# Side-chain swaps in a minibinder for a bacterial PIN domain protein

The starting design is a 72-residue minibinder that lays two helices against its target, a bacterial PIN domain-containing protein.

Target sequence: MSFVVDCSVAARWLLPDEATPYTDAVFELLNAQDAVVPALFLSEFSNVFLKLSRQRKLTTELALSAVQRFTALGLEVDRHTPDPERLFTLADHYGLSAYDATYLELALRRGLPLACWDGGLKLAAVKAGLFLDIPSR

Starting design: MEAEERAKRVLLFFRRVREVLYVFYLKRDDDDDDDDDDEILEILFILYYIAFDLAIEAIKEVKEERREEEEE

The two are predicted to dock like this:
């Protein structure tokens, strides 16, 4: 069983001040399920920690360490490149950026639930019936 | 079963390190930045990332244990 995870959830696994019960619960699903990300994720994830380093919220060494540790987790990278027209159409229909539409496209194409934390992508995932909802107990 | 119990303990440790780091990070004053506070924060981040490594290993062990059980 697999699920797509967006950068806002996965980055929070390595950002203790941004962690939420939802992002923790998604991390714990890795015990039983496999996470999939689009190739775009790699650039987004690296950029999150690069920005934090440039803002002096993390040292450069810690920021690189976070990226290296995440890479060791070994998530599946889906390298299918969707047509620009498909991304545009999905983004327009769901009110998303083309970057967010890349995650929705992957989830739709593979028939997988999508773990995302907030914003327009969550609303789109809910509307598409793909949002990975984890009941809190 | 043994790997699942170890994973629970490692995940609890991971969350506890984060709780300590979160409290310390929130109380940090940007305008009154103390060198000792910065050193402590850096050590806590290193411990957090070590705890993350342990959590990843625990996840891998649970998956390995389940795969071995399926081969039987």
């Amino acid at each position: 069983m697999s699920f797509v995870v967006d950068c806002s959830v996965a980055a929070r696994w390595l950002l203790p001040d941004e962690a939420t019960p939802y992002t923790d619960a998604v991390f714990e699903l890795l015990n039983a399920q496999d996470a999939v990300v689009p190739a775009l994720f790699l650039s987004e994830f690296s950029n999150v920690f690069l920005k934090l380093s440039r803002q002096r919220k993390l040292t450069t060494e810690l920021a690189l360490s976070a990226v290296q540790r995440f890479t060791a987790l070994g998530l599946e990278v889906d390298r299918h490149t969707p047509d620009p027209e498909r991304l545009f159409t999905l983004a327009d229909h769901y009110g998303l950026s083309a970057y967010d539409a890349t995650y929705l496209e992957l989830a739709l194409r593979r028939g997988l639930p999508l773990a995302c934390w907030d914003g327009g992508l969550k609303l789109a995932a809910v509307k598409a019936g793909l949002f990975l909802d984890i009941p809190s107990r | 079963m043994e790997a699942e119990e170890r994973a629970k303990r490692v995940l609890l440790f991971f969350r506890r390190v984060r709780e300590v780091l979160y409290v310390f990070y929130l109380k940090r004053d940007d305008d009154d930045d103390d060198d000792d506070d910065d050193e402590i924060l850096e050590i806590l981040f290193i411990l957090y990332y070590i705890a993350f490594d342990l959590a990843i290993e625990a996840i891998k062990e649970v998956k390995e244990e389940r795969r071995e059980e399926e081969e039987e």

Binder helix 1 runs past target P16, D24, F27 and E28. Helix 2 sets aromatic side chains against target L14, P16, F27 and L62, then reaches target N31 and D34.

All structures and binding effects here are calculated, and only experiments could confirm them. Each design is compared with the baseline, the best design so far. Swaps always refer to the binder.

## 1. A3P

What does proline do near the start of helix 1?

Prediction: Affinity is about the same. Neither residue makes steady target contact, and proline is often tolerated in a helix's first turn. Elsewhere, binder K60 gains a hydrogen bond to the target's A72 backbone. The baseline stays.

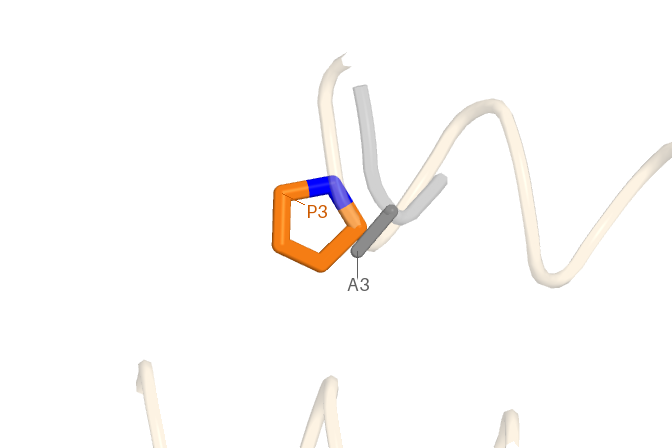
A3P, with no target residue near enough to draw; close-ups show old side chains in gray, new ones in orange and target residues in blue. The close-ups each come from a single predicted structure, whose polar contacts are dashed; the description keeps to bonds found in a majority of the models.

## 2. R15A/R18Q

What happens when helix 1 trades two arginines for neutral residues?

Prediction: Binding barely changes. Alanine loses the salt bridge to target E28. Glutamine still lies against target P16 and A19, but meets D24 with a hydrogen bond instead of a salt bridge. Neither swap is kept.

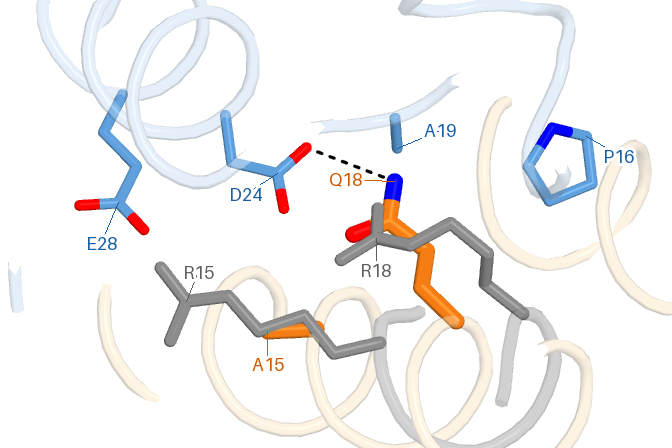
R15A/R18Q with target P16, A19, D24 and E28.

## 3. R15N

How does a short, polar side chain fare at position 15?

Prediction: Affinity holds steady. Asparagine only grazes target E28, suggesting that arginine's salt bridge there adds little. The bond from binder K60 to target A72 appears again, and the baseline stands.

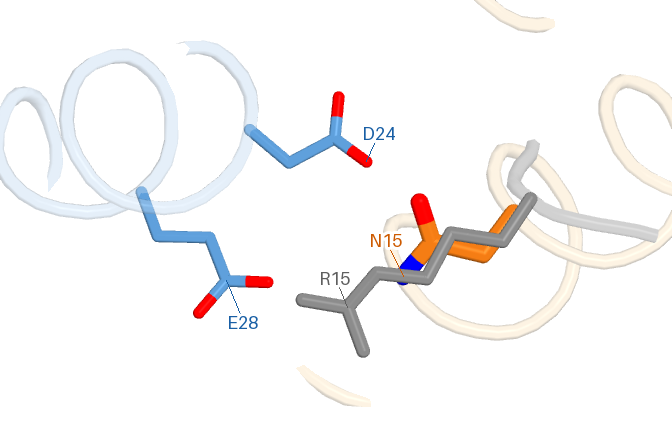
R15N with target D24 and E28.

## 4. L11V

Does shortening this helix 1 leucine matter?

Prediction: Binding is essentially unchanged. Valine rests against target F27 and E28 as leucine does, so either hydrophobic residue seems adequate. The swap is dropped.

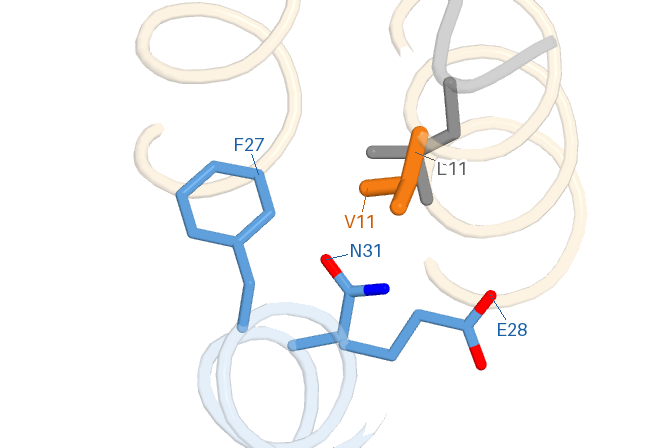
L11V with target F27, E28 and N31.

## 5. I46F

What does an aromatic ring do at this helix 2 position?

Prediction: Affinity stays level. Despite its size, phenylalanine only brushes target L62, just as isoleucine does. The baseline keeps isoleucine.

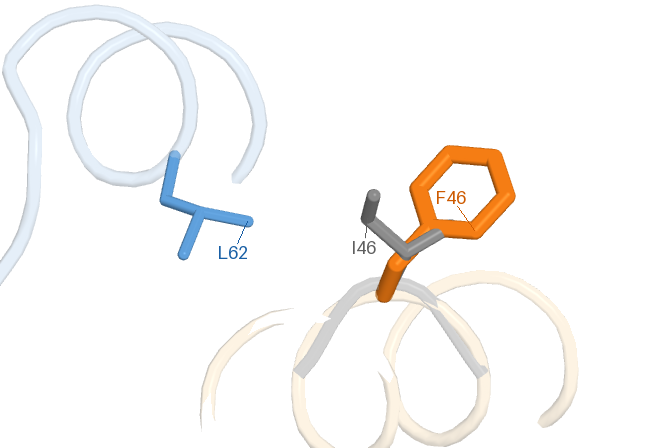
I46F with target L62.

## 6. R66K

Can lysine stand in for arginine late in helix 2?

Prediction: Binding is comparable. Lysine keeps the hydrogen bond to the target's N31 backbone but loses contact with A32, which appears dispensable. Arginine stays.

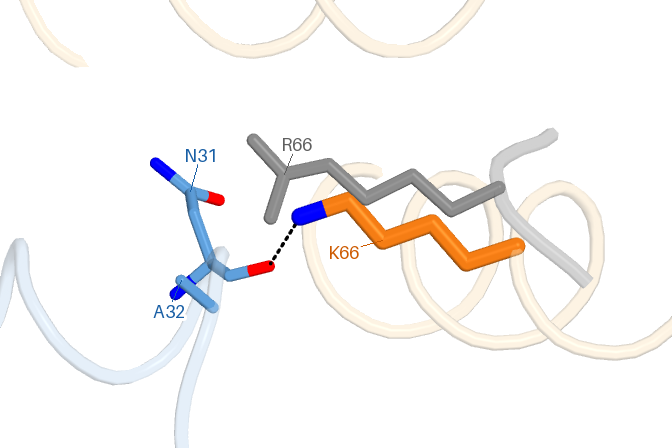
R66K with target N31 and A32.

## 7. Y22R

What follows when a helix 1 tyrosine becomes arginine?

Prediction: Affinity increases. Tyrosine leans on target D17, whereas arginine donates a hydrogen bond to the target's A19 backbone. A long, flexible side chain may suit this acidic loop better than a rigid ring. Y22R enters the baseline.

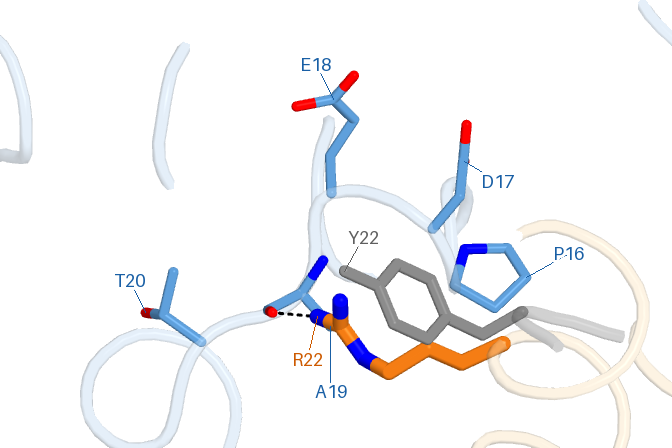
Y22R with target P16, D17, E18, A19 and T20.

## 8. A7S/I46L

What comes of one conservative swap in each helix?

Prediction: Binding is about as strong as before. Serine adds a hydrogen bond to target N31, and leucine sits more fully against target L62. Added contacts do not guarantee a gain, and neither swap is retained.

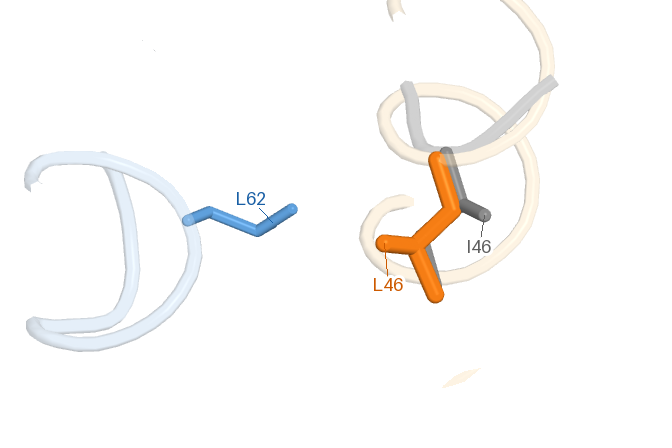
I46L with target L62.

## 9. R22M

How does uncharged methionine compare with the new arginine?

Prediction: Affinity is similar. Methionine gives up the bond to target A19 and lies along target P16 and D17. Length and flexibility may therefore matter more here than charge. The baseline keeps arginine.

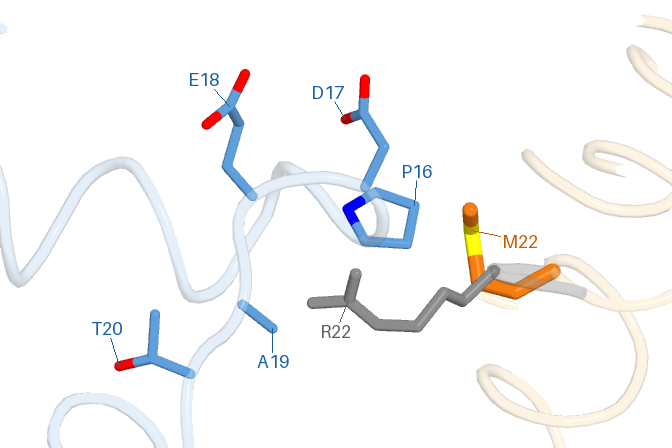
R22M with target P16, D17, E18, A19 and T20.

## 10. R15K

What if position 15 carries its positive charge on lysine?

Prediction: Binding is stronger. Lysine preserves the salt bridge to target E28. Elsewhere, binder R67 gains a salt bridge to target D34, while binder R22 loses its bond to target A19. Since alanine and asparagine were tolerated here, the E28 bridge alone cannot explain the gain. R15K is carried forward.

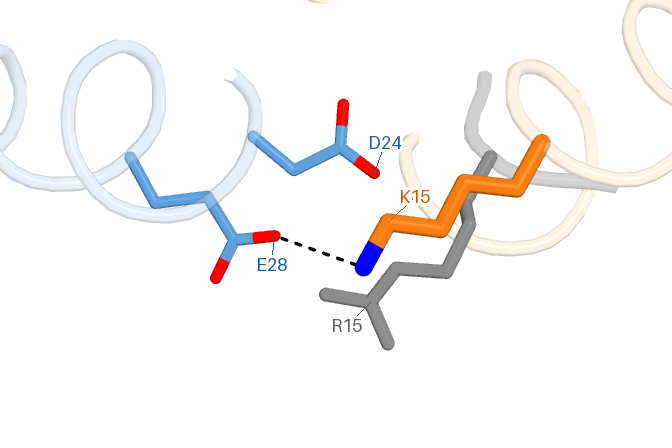
R15K with target D24 and E28.

## 11. V10I

What does a slightly larger side chain do at position 10 in helix 1?

Prediction: Affinity decreases. Neither residue steadily touches the target, so any effect is probably indirect, perhaps through the fit between the binder's helices. Binder R67 loses its bridge to target D34. Valine stays.

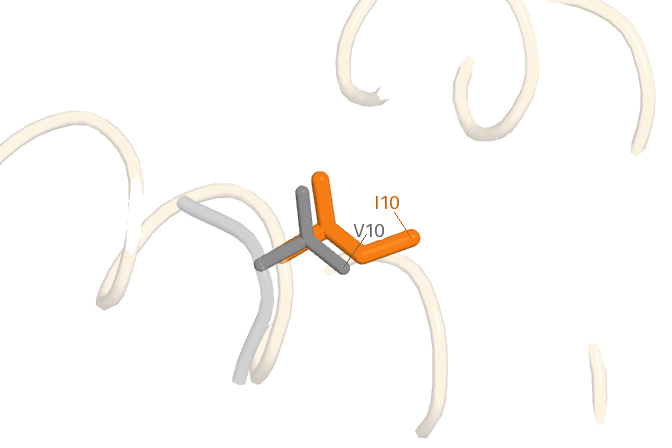
V10I, with no target residue near enough to draw.

## 12. R18Q

How does this swap behave alone, on the current baseline?

Prediction: Binding is weaker. Glutamine again keeps contact with target P16 and A19 and reduces the D24 salt bridge to a hydrogen bond. Charge pairing probably helps here, though the neutral result in design 2 suggests that its value depends on the surrounding sequence. R18 remains.

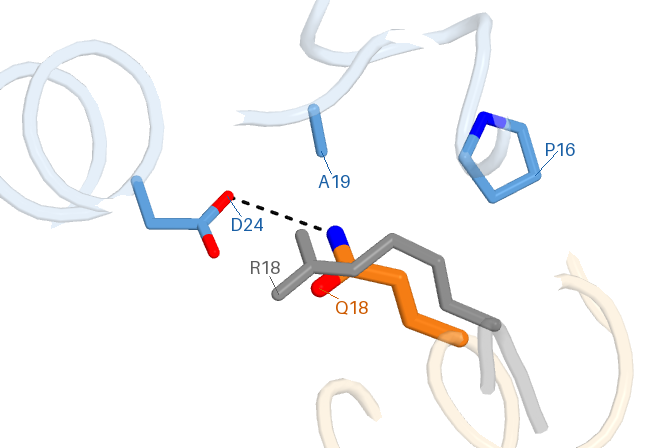
R18Q with target P16, A19 and D24.

## 13. A55G/K60E

What do a glycine and a charge reversal do to helix 2?

Prediction: Affinity decreases sharply. Glycine removes the methyl group touching target F27 and may loosen the helix. Glutamate cannot donate lysine's hydrogen bond to the target's A72 backbone. Either swap or both could be responsible, and both are discarded.

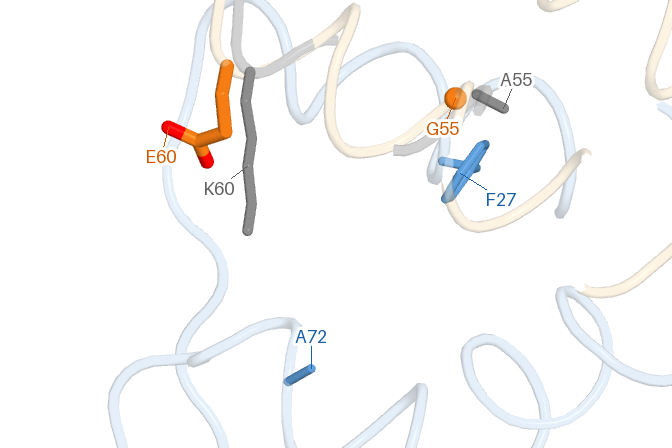
A55G/K60E with target F27 and A72.

## 14. L21E

How does an acidic residue fare in place of this helix 1 leucine?

Prediction: Binding weakens. Leucine rests on target P16, which glutamate hardly reaches. A carboxylate is probably a poor partner for proline's nonpolar ring. Binder K15 also loses its bridge to target E28. The baseline is unchanged.

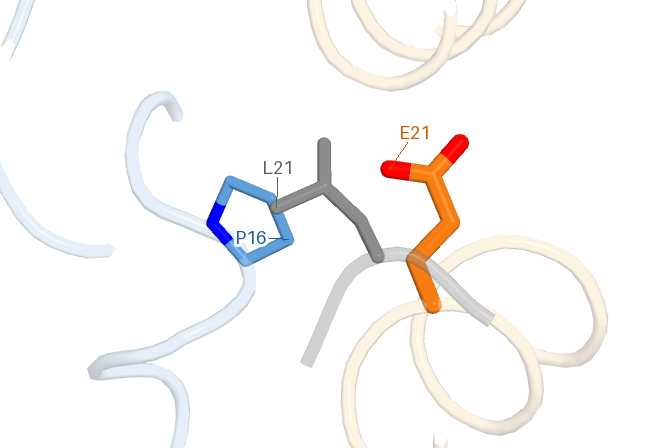
L21E with target P16.

## 15. L21V

What about valine at the same position?

Prediction: Affinity increases. Valine keeps the nonpolar contact with target P16, and binder R22 now touches that proline too. The smaller side chain may let its neighbour settle closer. L21V joins the baseline.

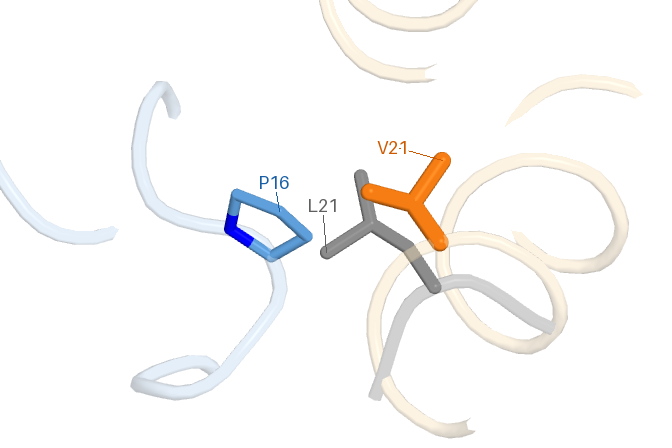
L21V with target P16.

## 16. Y48K

What happens when a helix 2 tyrosine becomes lysine?

Prediction: Binding is much weaker. Tyrosine covers target L14 and P16 and hydrogen-bonds to the W13 backbone. Lysine offers only a bond to the target's L14 backbone, and binder R18 and V21 also lose contact with target P16. The ring appears to organize this whole patch, and Y48 stays.

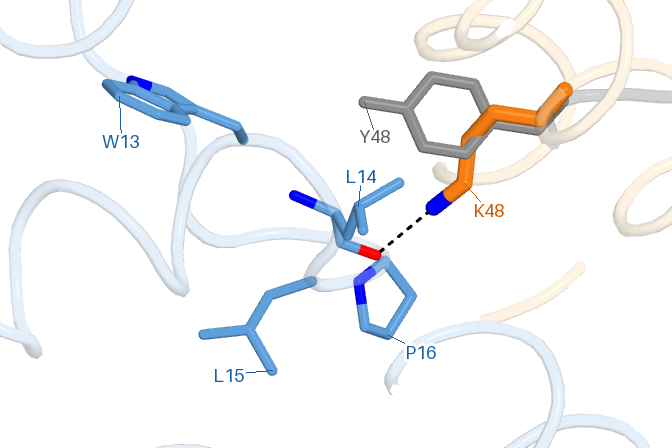
Y48K with target W13, L14, L15 and P16.

## 17. K63W

How does tryptophan compare with lysine late in helix 2?

Prediction: Affinity decreases. Lysine forms a salt bridge with target D34 and hydrogen bonds to the L30 and Q33 backbones. Tryptophan loses these, keeping the main-chain bond to target N31 and lying against N31 and A32. Bulk apparently cannot replace a well-placed amino group. The swap is dropped.

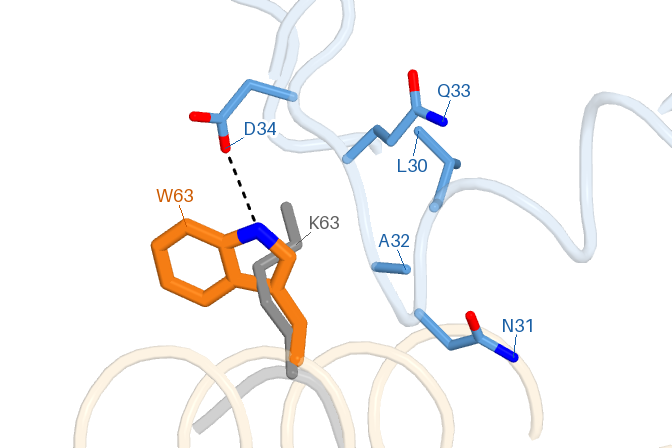
K63W with target L30, N31, A32, Q33 and D34.

## 18. F24A/E72Q

What follows from removing a ring in helix 1 and a charge at the binder's tail?

Prediction: Binding is stronger. Neither position makes steady target contact before or after. Binder Y25 gains contact with target K57, while binder Y49 gains target S65 but loses its bond to the L14 backbone. These shifts do not clearly explain the gain, and neither swap can be credited alone. Both are kept.

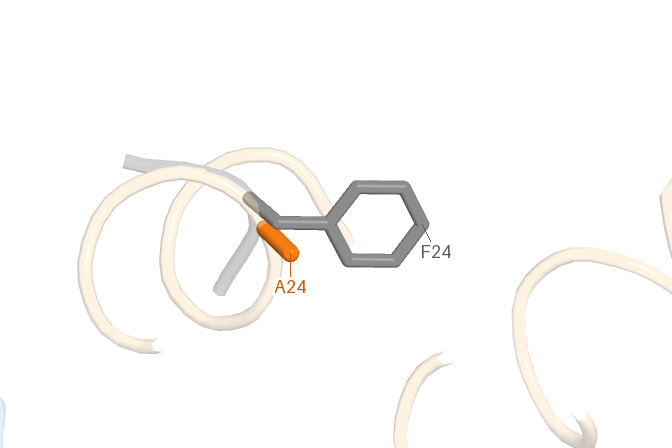
F24A, with no target residue near enough to draw.

## The resulting design

The best design overall is design 18, which carries R15K/L21V/Y22R/F24A/E72Q. Its predicted binding is much stronger than the starting design's, and its interface is modelled with confidence.

Final sequence: MEAEERAKRVLLFFKRVREVVRVAYLKRDDDDDDDDDDEILEILFILYYIAFDLAIEAIKEVKEERREEEEQ

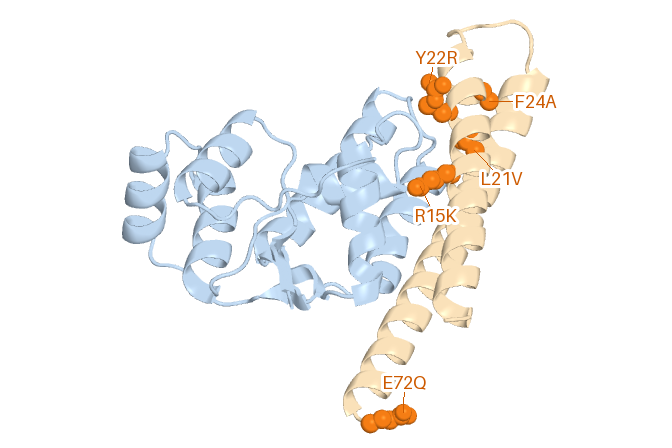
The final complex, with the target in pale blue, the binder in pale orange and side chains that differ from the start as orange spheres.

## What this target wants

The predictions favor an aromatic and hydrophobic centre on helix 2. Binder Y48 has the clearest support, pairing ring contact at target L14 and P16 with a backbone hydrogen bond. Binder F45, Y49, F52, I56 and I59 extend this surface across target L62, F27 and L73, although no design tests them.

On helix 1, the predictions favor a small hydrophobic residue at 21, facing target P16, and a long, flexible arginine or methionine at 22. Around the edge, they favor positive charges: binder R18 at target D24, K63 at target D34, and lysine over arginine at 15, near target E28. Binder positions 11, 46 and 66 tolerate the alternatives tried.

The swaps to avoid, by these predictions, are Y48K and the A55G/K60E pair above all, followed by L21E, K63W and, on the later baseline, R18Q. Positions away from the target also deserve attention, since V10I lowers predicted affinity and F24A/E72Q raises it.